User: What surface of the target does this binder cover? The target is the Mor transcription activator domain-containing protein from Crocosphaera watsonii, possibly one domain of it, and the binder is a 63-residue minibinder.
Target sequence: MDIWDKVDFNLFPSTLQELACHVGEDGMRALARDYRGQRIYVPKSRLENHFLLNTLSKEALIDWSQAQGGLYFHVPLCKSVLDERRNSEIKEKRASGWSFCDLMSHFNLSRATLQLIVN
Starting design: QSEEEEEAIEDLFYSFEHWLHFNGLSLSSEDIRSFARRYYAEESSEDADLDEEFRLAYEEMQQ

Modelled complex:
Amino acid sequence: MDIWDKVDFNLFPSTLQELACHVGEDGMRALARDYRGQRIYVPKSRLENHFLLNTLSKEALIDWSQAQGGLYFHVPLCKSVLDERRNSEIKEKRASGWSFCDLMSHFNLSRATLQLIVN
Amino acid sequence: QSEEEEEAIEDLFYSFEHWLHFNGLSLSSEDIRSFARRYYAEESSEDADLDEEFRLAYEEMQQ
């Protein structure tokens, strides 16, 4: 299961939470996964075989086009989601027996930072 | 109508521009618009795979 499918909806930036009203929560998560940090043109037509269907369902793209066709949407970087993924992985590895030395090397983080995350 | 044609061509223009950016490619606005007008005039099926059509168009412009 991809972190983008698992993370709490409330960790996404507000602009993405609002986008879910048009493309659905699954569509929003897929856009964050595939397009974070990028700008998307929302097409008005030729939706049936559009390249955005590699990420969105046909229904989601149709709904998005009806609501915002002809506009650009900027997908934020989603730093809070990425930090939550990293921190969850750190906690799991620590609980499974990883030393702080191993964690520092693997994640490229200070001991102080790691102690804040796991404690 | 003329307005509807212009809107459809503009939609193709921005869709191709977006596809180029997504793939790390670029073309002049003149070339993108030339493609959009030609593609609209030739009007293939709404079933056309835009990823493939845009890739072929870009490759042709590089020759």
């Amino acid at each position: 299961m991809d972190i983008w499918d698992k993370v709490d909806f409330n960790l996404f930036p507000s602009t993405l939470q609002e986008l879910a009203c048009h493309v659905g929560e699954d569509g929003m998560r897929a856009l964050a996964r595939d397009y974070r940090g990028q700008r998307i043109y929302v097409p008005k037509s030729r939706l049936e075989n559009h390249f955005l269907l590699n990420t969105l369902s046909k229904e989601a793209l149709i709904d998005w086009s009806q609501a915002q066709g002809g506009l650009y949407f900027h997908v934020p970087l989603c730093k809070s989601v990425l930090d939550e993924r990293r921190n969850s992985e750190i906690k799991e590895k620590r609980a499974s027996g990883w030393s702080f030395c191993d964690l520092m090397s693997h994640f490229n983080l200070s001991r102080a930072t790691l102690q804040l995350i796991v404690n | 109508q003329s307005e509807e044609e212009e809107e459809a061509i503009e939609d193709l223009f921005y869709s191709f521009e977006h596809w180029l950016h997504f793939n790390g490619l670029s073309l002049s606005s003149e070339d993108i618009r030339s493609f959009a007008r030609r593609y609209y005039a030739e009007e293939s099926s709404e079933d056309a795979d835009l990823d493939e059509e845009f890739r072929l168009a870009y490759e042709e412009m590089q020759q």

Reply: It covers a patch built from strands, a loop and the start of a helix. On the target, Tyr35 lies in a helix, Gln38 to Tyr41 form a strand, and Gly70 and Tyr72 belong to another. The loop from Pro43 to His50 carries Lys44 and Arg46, and beyond it Phe51 and Leu52 begin a helix. So the patch mixes exposed aromatic rings with positive charge and open backbone.

The structures and the binding changes discussed here are a computational model's predictions, not observations.

In the starting design, the binder's helix 1 does much of the work. Its Asp11 hydrogen-bonds to target Tyr41 and Ser45 and to the backbone of Lys44 and Ser45. Leu12 lies against Arg46, Tyr14 against Tyr41 and Tyr72, His18 against Ile40, Tyr41 and Phe51, Trp19 against Phe51, and Phe22 against Tyr35. Glu17 hydrogen-bonds to Tyr72. From helix 2, Tyr39 rests on Arg46, as does Glu46 in the following loop. In helix 3, Leu50 contacts His50 and shares a backbone hydrogen bond with Asn49, while Phe54 meets Phe51. This design is the first template.

User: Rate tyrosine 39 to glutamate, made together with alanine 48 to proline, as a modification to the binder's binding.

Reply: Neutral, most likely: the variant is predicted to bind about as well as the template, which stays unchanged. Tyr39 packs against target Arg46, whereas Glu39 hardly reaches it. Residue 48, in the loop before helix 3, has only slight contact with Asn49 either way. Nearby, the binder's Asp47 now packs on Glu48. Glutamate's charge is opposite to arginine's, but at this distance it probably adds little.

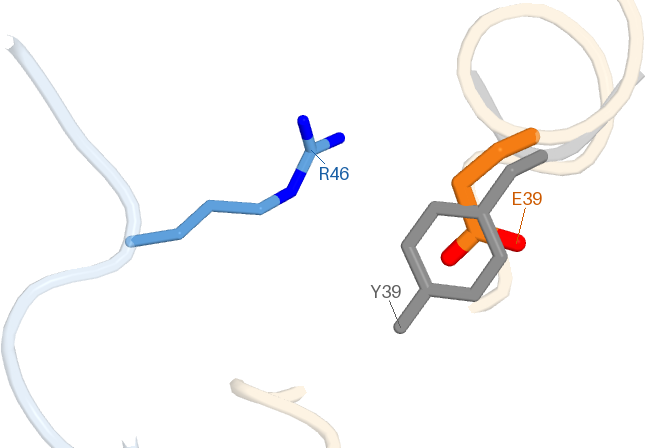
Binder mutation tyrosine 39 to glutamate beside target Arg46, with the old side chain in gray, the new one in orange and the target residue in blue. Dashes in these pictures mark polar contacts in a single prediction; only those that persist from model to model count as bonds in the text.

User: Is the tyrosine 39 to tryptophan variant worse at binding than the template?

Reply: No, they're predicted to be comparable, and the template is kept. Trp39 makes only slight contact with target Arg46, where Tyr39 packs on it, and the binder's Leu12 also loses its contact with that arginine. A larger aromatic ring therefore brings no extra contact. Those losses would suggest weaker binding, so the contacts don't explain why the prediction holds level.

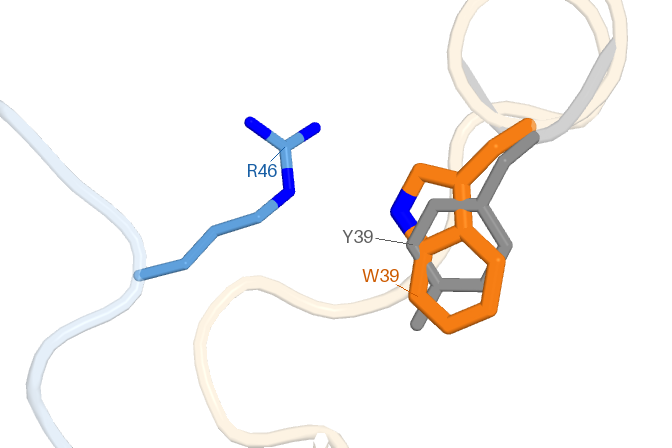
Binder mutation tyrosine 39 to tryptophan, shown with target Arg46.

User: Would the leucine 50 to threonine variant be preferred over the template for engaging the target?

Reply: No, the template is predicted to bind better, so it remains. Leu50, in helix 3, packs on target His50 and exchanges a backbone hydrogen bond with Asn49. With Thr50 the model reaches no reliable placement, so no new contacts can be read. A likely reason is that threonine is smaller and more polar, offering less greasy surface to the histidine.

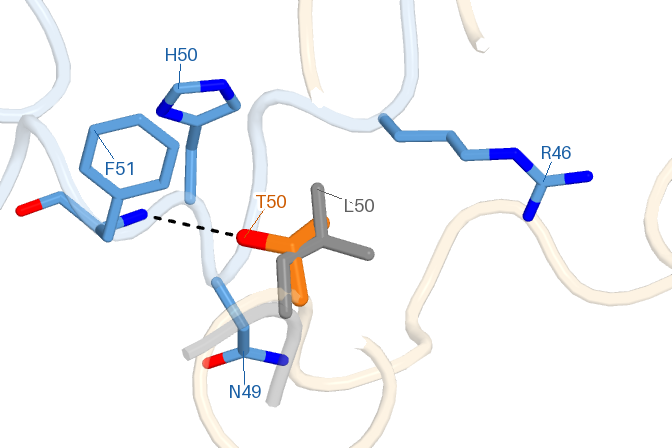
Binder mutation leucine 50 to threonine, shown with target Arg46, Asn49, His50 and Phe51.

User: Consider leucine 12 to lysine with alanine 48 to arginine. Does the pair raise, lower, or preserve binding to the target?

Reply: It lowers it, according to the prediction, and the template stands. Leu12 sits on helix 1 against target Arg46, while Ala48 only brushes Asn49. The variant has no dependable modelled pose. Both mutations add positive charge near Arg46, so repulsion is a plausible cause, but the pair can't be split into separate effects.

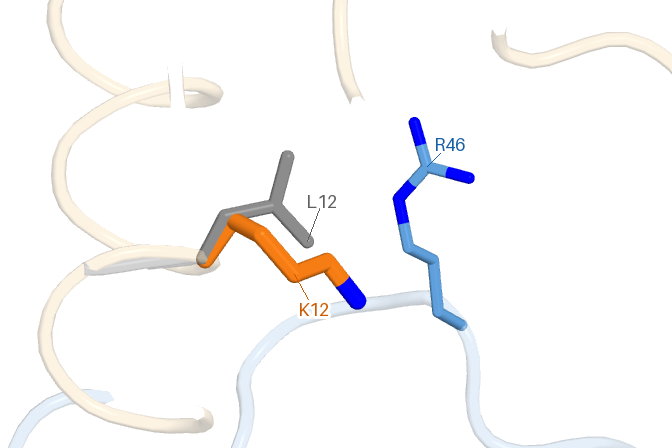
Binder mutation leucine 12 to lysine, laid onto the earlier design's pose, with target Arg46.

User: Rate glutamate 17 to leucine as a modification to the binder's binding.

Reply: Harmful, most likely; the variant is predicted to bind less well, and the template carries on. Glu17, on helix 1, hydrogen-bonds to target Tyr72. Leucine's side chain can't form that bond, which may be part of the cost. The model finds no trustworthy arrangement for the variant, so what Leu17 would touch instead is unknown.

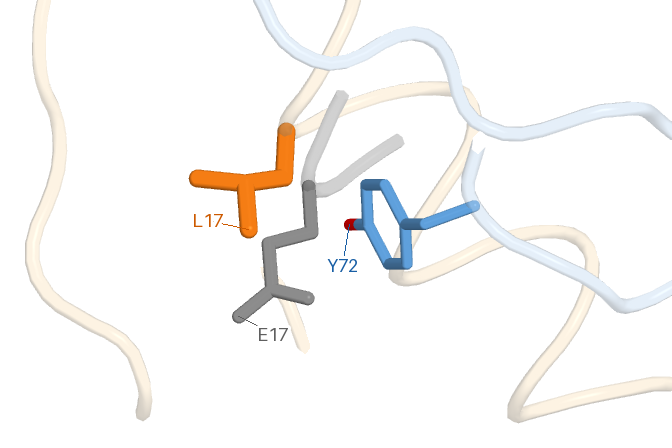
Binder mutation glutamate 17 to leucine, shown with target Tyr72.

User: Is the variant with tyrosine 14 to arginine and glutamate 46 to glycine worse at binding than the template?

Reply: No, the two are predicted to be comparable, and the template doesn't change. Arg14 still packs on target Tyr41 and Tyr72, as Tyr14 does, and its side chain adds a hydrogen bond to the backbone of Gly70. Gly46 gives up Glu46's packing on Arg46, but its own backbone hydrogen-bonds to Asn49. Meanwhile the binder's Glu17 loses its bond to Tyr72. Gains and losses may roughly cancel.

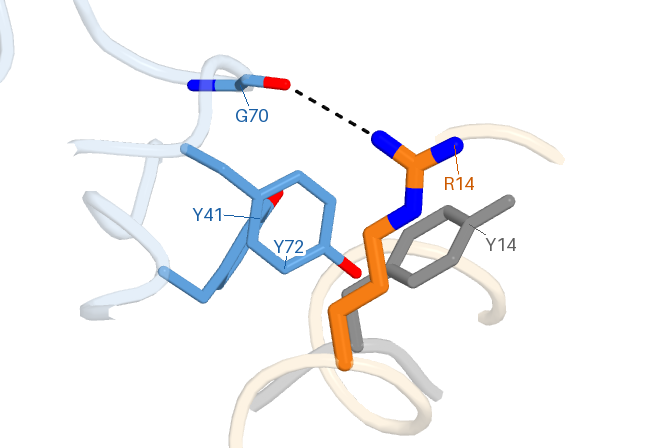
Binder mutation tyrosine 14 to arginine, shown with target Tyr41, Gly70 and Tyr72.

User: Would the variant with tyrosine 14 to arginine alone be preferred over the template for engaging the target?

Reply: No, the template is predicted to bind better and is retained. Tyr14 packs on target Tyr41 and Tyr72, but for the lone arginine the modelling gives no placement worth reading. The same arginine holds level when Gly46 accompanies it, so the glycine may offset some of its cost. Glycine 46 isn't tried by itself, so that remains an inference.

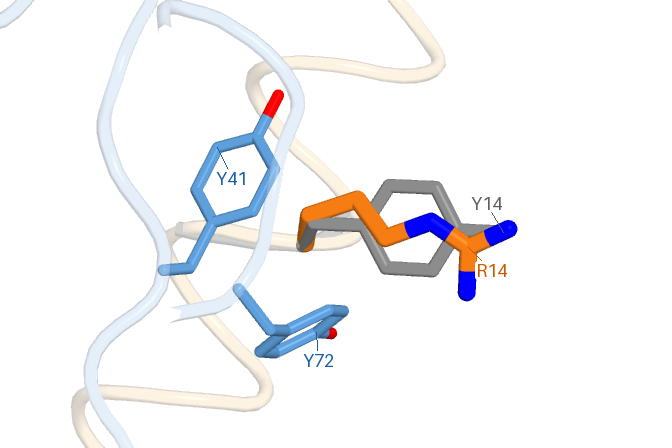
Binder mutation tyrosine 14 to arginine on its own, laid onto the earlier design's pose, with target Tyr41 and Tyr72.

User: Consider aspartate 11 to glutamine. Does it raise, lower, or preserve binding to the target?

Reply: It is predicted to lower it, so the template stays. Asp11 is the best-connected residue on helix 1: it hydrogen-bonds to target Tyr41 and Ser45 and to the backbone of Lys44 and Ser45, and packs on Tyr41 and Lys44. Glutamine is longer and has no negative charge to set against Lys44, which probably hurts. No confident set of replacement contacts emerges.

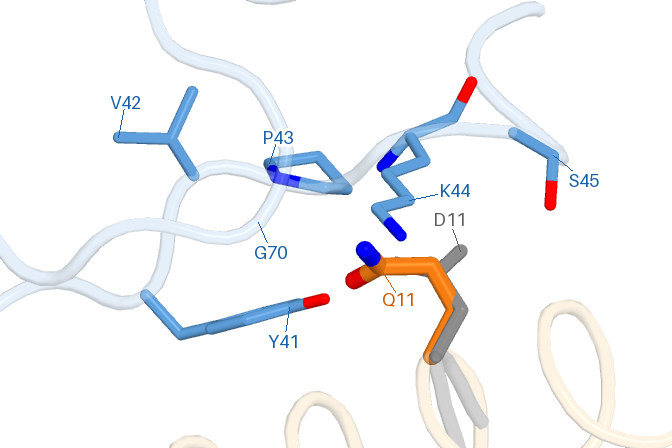
Binder mutation aspartate 11 to glutamine, laid onto the earlier design's pose, with target Tyr41, Val42, Pro43, Lys44, Ser45 and Gly70.

User: Rate tryptophan 19 to tyrosine as a modification to the binder's binding.

Reply: Harmful, most likely, with weaker binding predicted and the template left in place. Trp19 lies on helix 1 and packs on target Phe51. Tyrosine is aromatic too, but smaller and with a polar hydroxyl, so it may cover the phenylalanine less well. The variant's position against the target is too uncertain to show this directly.

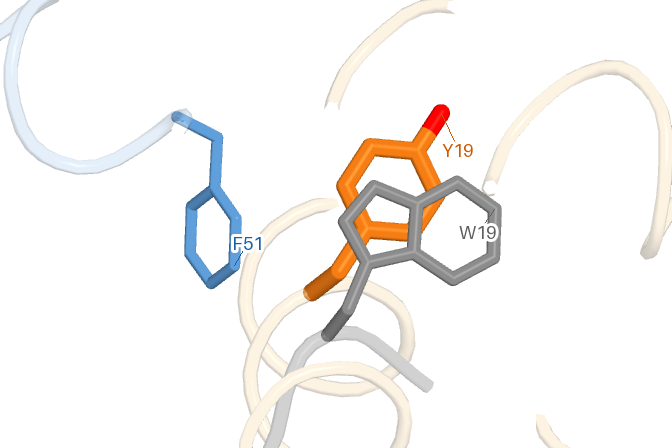
Binder mutation tryptophan 19 to tyrosine, shown with target Phe51.

User: Is the variant with tyrosine 14 to phenylalanine and leucine 50 to arginine worse at binding than the template?

Reply: Yes, it is predicted to be worse, and the template is unchanged. Tyr14 packs on target Tyr41 and Tyr72; Leu50 packs on His50 and pairs with Asn49 through the backbone. Neither replacement has a contact that can be read with confidence. Arg50 puts a positive charge close to target Arg46, a likely problem, but the combination doesn't show how much Phe14 contributes.

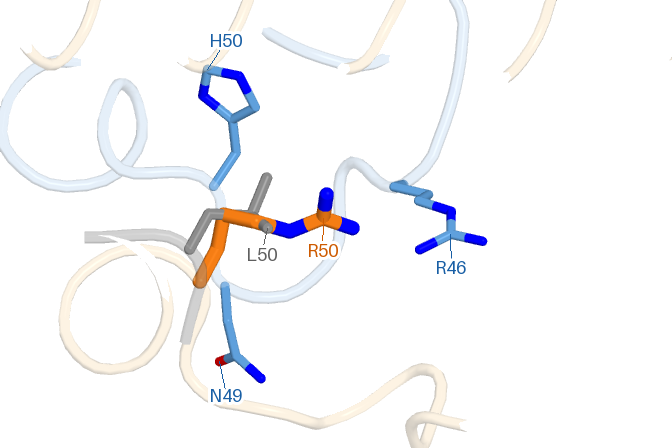
Binder mutation leucine 50 to arginine, shown with target Arg46, Asn49 and His50.

User: Would the variant with histidine 18 to tyrosine and aspartate 51 to valine be preferred over the template for engaging the target?

Reply: No, the template is expected to bind better and stays in use. His18, on helix 1, packs on target Ile40, Tyr41 and Phe51, while Asp51, on helix 3, only grazes Phe51. The larger Tyr18 may not fit where histidine does. With no settled pose, and with two mutations made at once, that remains a guess.

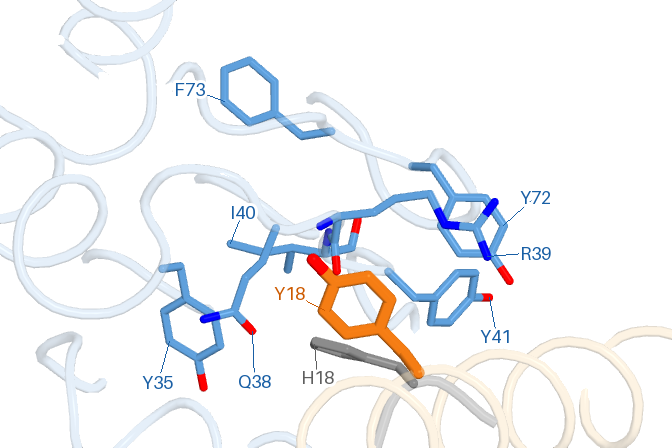
Binder mutation histidine 18 to tyrosine, laid onto the earlier design's pose, with target Tyr35, Gln38, Arg39, Ile40, Tyr41, Tyr72 and Phe73.

User: Consider phenylalanine 22 to leucine. Does it raise, lower, or preserve binding to the target?

Reply: It raises it, and by a large margin in the prediction, so this variant becomes the new template. Phe22, towards the end of helix 1, packs on target Tyr35 alone. Leu22 packs on both Tyr35 and Phe51, and the side chain of the binder's His18 gains a hydrogen bond to the backbone of Arg39. Leucine is smaller but still greasy, which probably lets the helix sit better against the two rings.

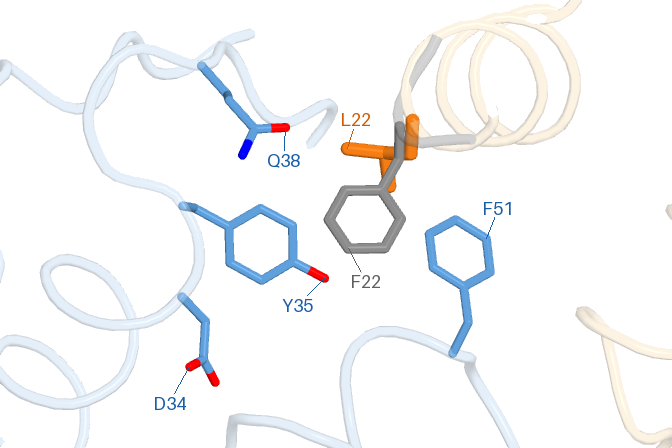
Binder mutation phenylalanine 22 to leucine, shown with target Asp34, Tyr35, Gln38 and Phe51.

User: Starting now from the template with Leu22, rate glutamate 46 to aspartate as a modification to the binder's binding.

Reply: Neutral, most likely: predicted binding is about the same, and the Leu22 template is kept. In this template, Glu46's side chain hydrogen-bonds to the backbone of target Arg46. Asp46 packs on that arginine instead, and the backbones of the binder's Glu43 and Ser45 each gain a hydrogen bond to it. The shorter acid keeps the negative charge, which may be why little changes.

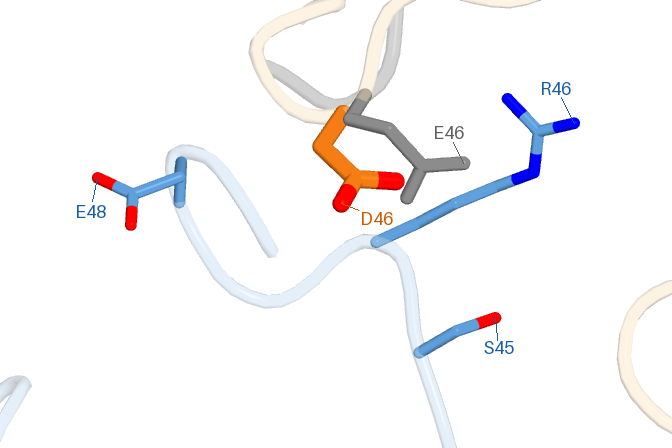
Binder mutation glutamate 46 to aspartate, shown with target Ser45, Arg46 and Glu48.

User: Is the variant with glutamate 46 to threonine and leucine 50 to histidine worse at binding than the template?

Reply: Yes, and the predicted loss is large, so the template holds. Glu46 bonds to the backbone of target Arg46, and Leu50 packs on Arg46 and His50 while sharing its backbone bond with Asn49. The variant yields no reliable contacts at either position. It removes a negative charge and a greasy side chain together, both plausibly costly, and their shares can't be separated.

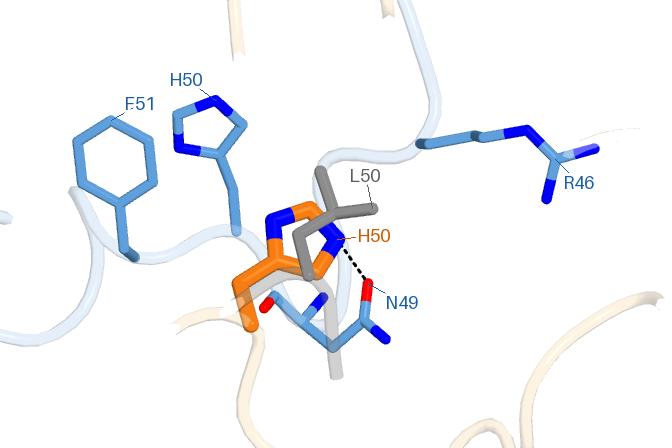
Binder mutation leucine 50 to histidine, shown with target Arg46, Asn49, His50 and Phe51.

User: Would the variant with tyrosine 14 to lysine and serine 15 to methionine be preferred over the template for engaging the target?

Reply: Yes, it is predicted to bind better, and it becomes the new template, keeping Leu22. Lys14 still packs on target Tyr41 and Tyr72. Ser15 has only slight contacts, whereas Met15 packs on Tyr41, Pro43 and Arg46. The binder's Ser45 gains a backbone hydrogen bond to Arg46, and Glu17 loses its bond to Tyr72. The long, greasy methionine probably helps by filling space serine leaves open, but the two mutations aren't tested apart.

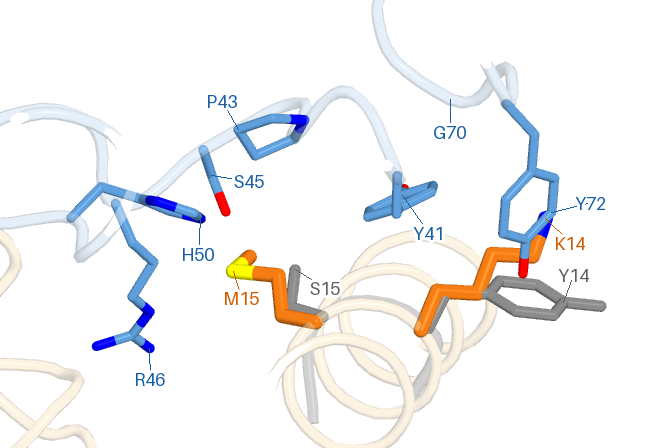
Binder mutations tyrosine 14 to lysine and serine 15 to methionine, shown with target Tyr41, Pro43, Ser45, Arg46, His50, Gly70 and Tyr72.

User: From this template, with Lys14, Met15 and Leu22, consider tyrosine 39 to leucine with aspartate 49 to serine. Does the pair raise, lower, or preserve binding to the target?

Reply: It preserves it, as far as the prediction shows, and the template isn't replaced. Leu39 still packs on target Arg46 and adds a backbone hydrogen bond to it. Ser49 barely meets Asn49, where Asp49 packs on it. Elsewhere Met15 reaches Ser45 and His50, and Ala48's backbone bonds to Asn49, but the backbone bonds from the binder's Ser44 and Ser45 to Arg46 and from Asp47 to Asn49 disappear. The trade looks roughly even.

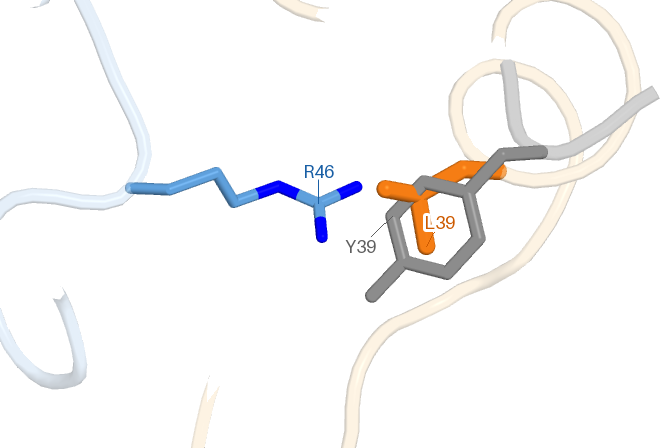
Binder mutation tyrosine 39 to leucine, shown with target Arg46.

User: Rate histidine 18 to asparagine, together with alanine 57 to glycine, as a modification to the binder's binding.

Reply: Harmful, most likely, and severely so in the prediction; the template remains. His18 hydrogen-bonds through its side chain to the backbone of target Arg39 and packs on Ile40, Tyr41 and Phe51. Asparagine is smaller and lacks the ring, so it probably covers those residues poorly. Ala57, on helix 3, has no steady target contact, but glycine can loosen a helix, so it may share the blame. The variant's pose is unresolved.

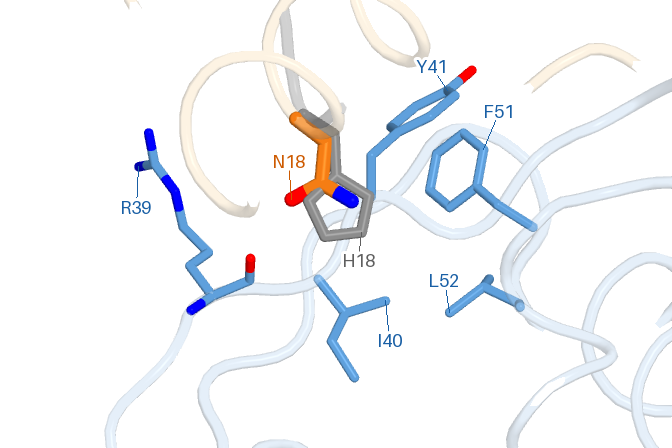
Binder mutation histidine 18 to asparagine, laid onto the earlier design's pose, with target Arg39, Ile40, Tyr41, Phe51 and Leu52.

User: Is the variant with leucine 12 to methionine and glutamate 46 to aspartate worse at binding than the template?

Reply: Yes, much worse by prediction, so the template is kept. Met12 only skims target Arg46, where Leu12 packs on it. Asp46 gains a backbone hydrogen bond to Asn49, and Met15 now packs on His50. These modest shifts don't explain so large a drop. Aspartate 46 alone is neutral in the earlier template, which points towards Met12, though the background differs.

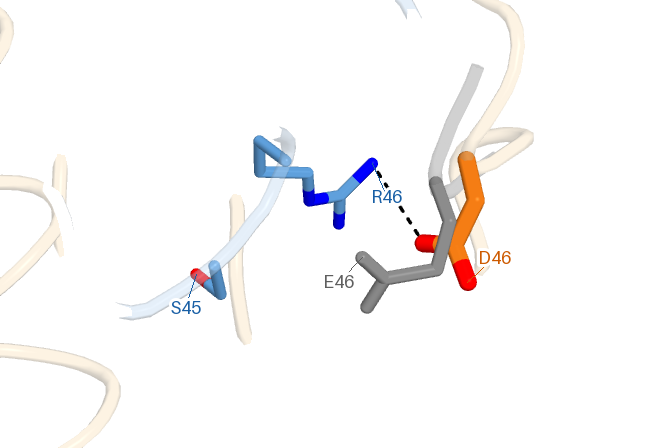
Binder mutation glutamate 46 to aspartate, shown with target Ser45 and Arg46.

User: Which design is the overall best, and how does it hold the target?

Reply: It is the template carrying Lys14, Met15 and Leu22, predicted to bind far better than the starting design. Its modelled interface is confident. Besides the contacts already described, the binder's Glu7 forms a salt bridge with target Lys44.
Final design: QSEEEEEAIEDLFKMFEHWLHLNGLSLSSEDIRSFARRYYAEESSEDADLDEEFRLAYEEMQQ

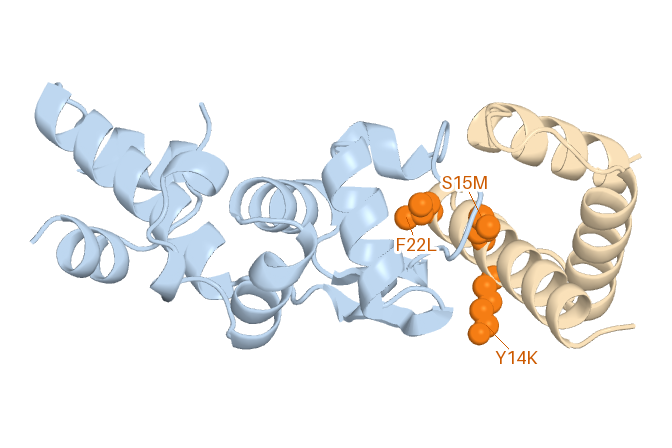
The whole final complex, with the target in pale blue, the binder in pale orange, and the side chains that differ from the start as orange spheres.

User: So what does this target want from a binder?

Reply: The predictions favor a helix that presents a greasy face to the target's rings and an acid to its loop. At position 22, leucine is the clearest gain, because it is tested alone and reaches both Tyr35 and Phe51. Tryptophan 19 is worth keeping against Phe51, since even tyrosine is predicted to cost binding. Histidine 18 also looks worth keeping, although both of its replacements come with a second mutation.

Near the target's loop, aspartate 11 suits Lys44, Ser45 and Tyr41, and uncharged glutamine does not replace it. Leucine is favored at 12 and 50. Threonine at 50 is predicted to hurt by itself; the other swaps at these two positions also do badly, but always in company. Added positive charge near Arg46 is best avoided.

Position 14 depends on its surroundings: arginine alone is unfavorable, arginine with glycine 46 is neutral, and lysine with methionine 15 is favorable. A long, greasy side chain at 15 is therefore promising, not proven. Glutamate 17 shouldn't become leucine, yet its bond to Tyr72 can be lost without predicted harm when other contacts change.

Position 39 is forgiving: glutamate, tryptophan and leucine all leave predicted binding about level, two of them alongside a second mutation. Position 46 accepts aspartate when changed alone. The predictions favor spending changes at such tolerant sites, or where a greasy side chain can reach more of the target, and leaving the aspartate 11, tryptophan 19 and leucine 50 contacts intact.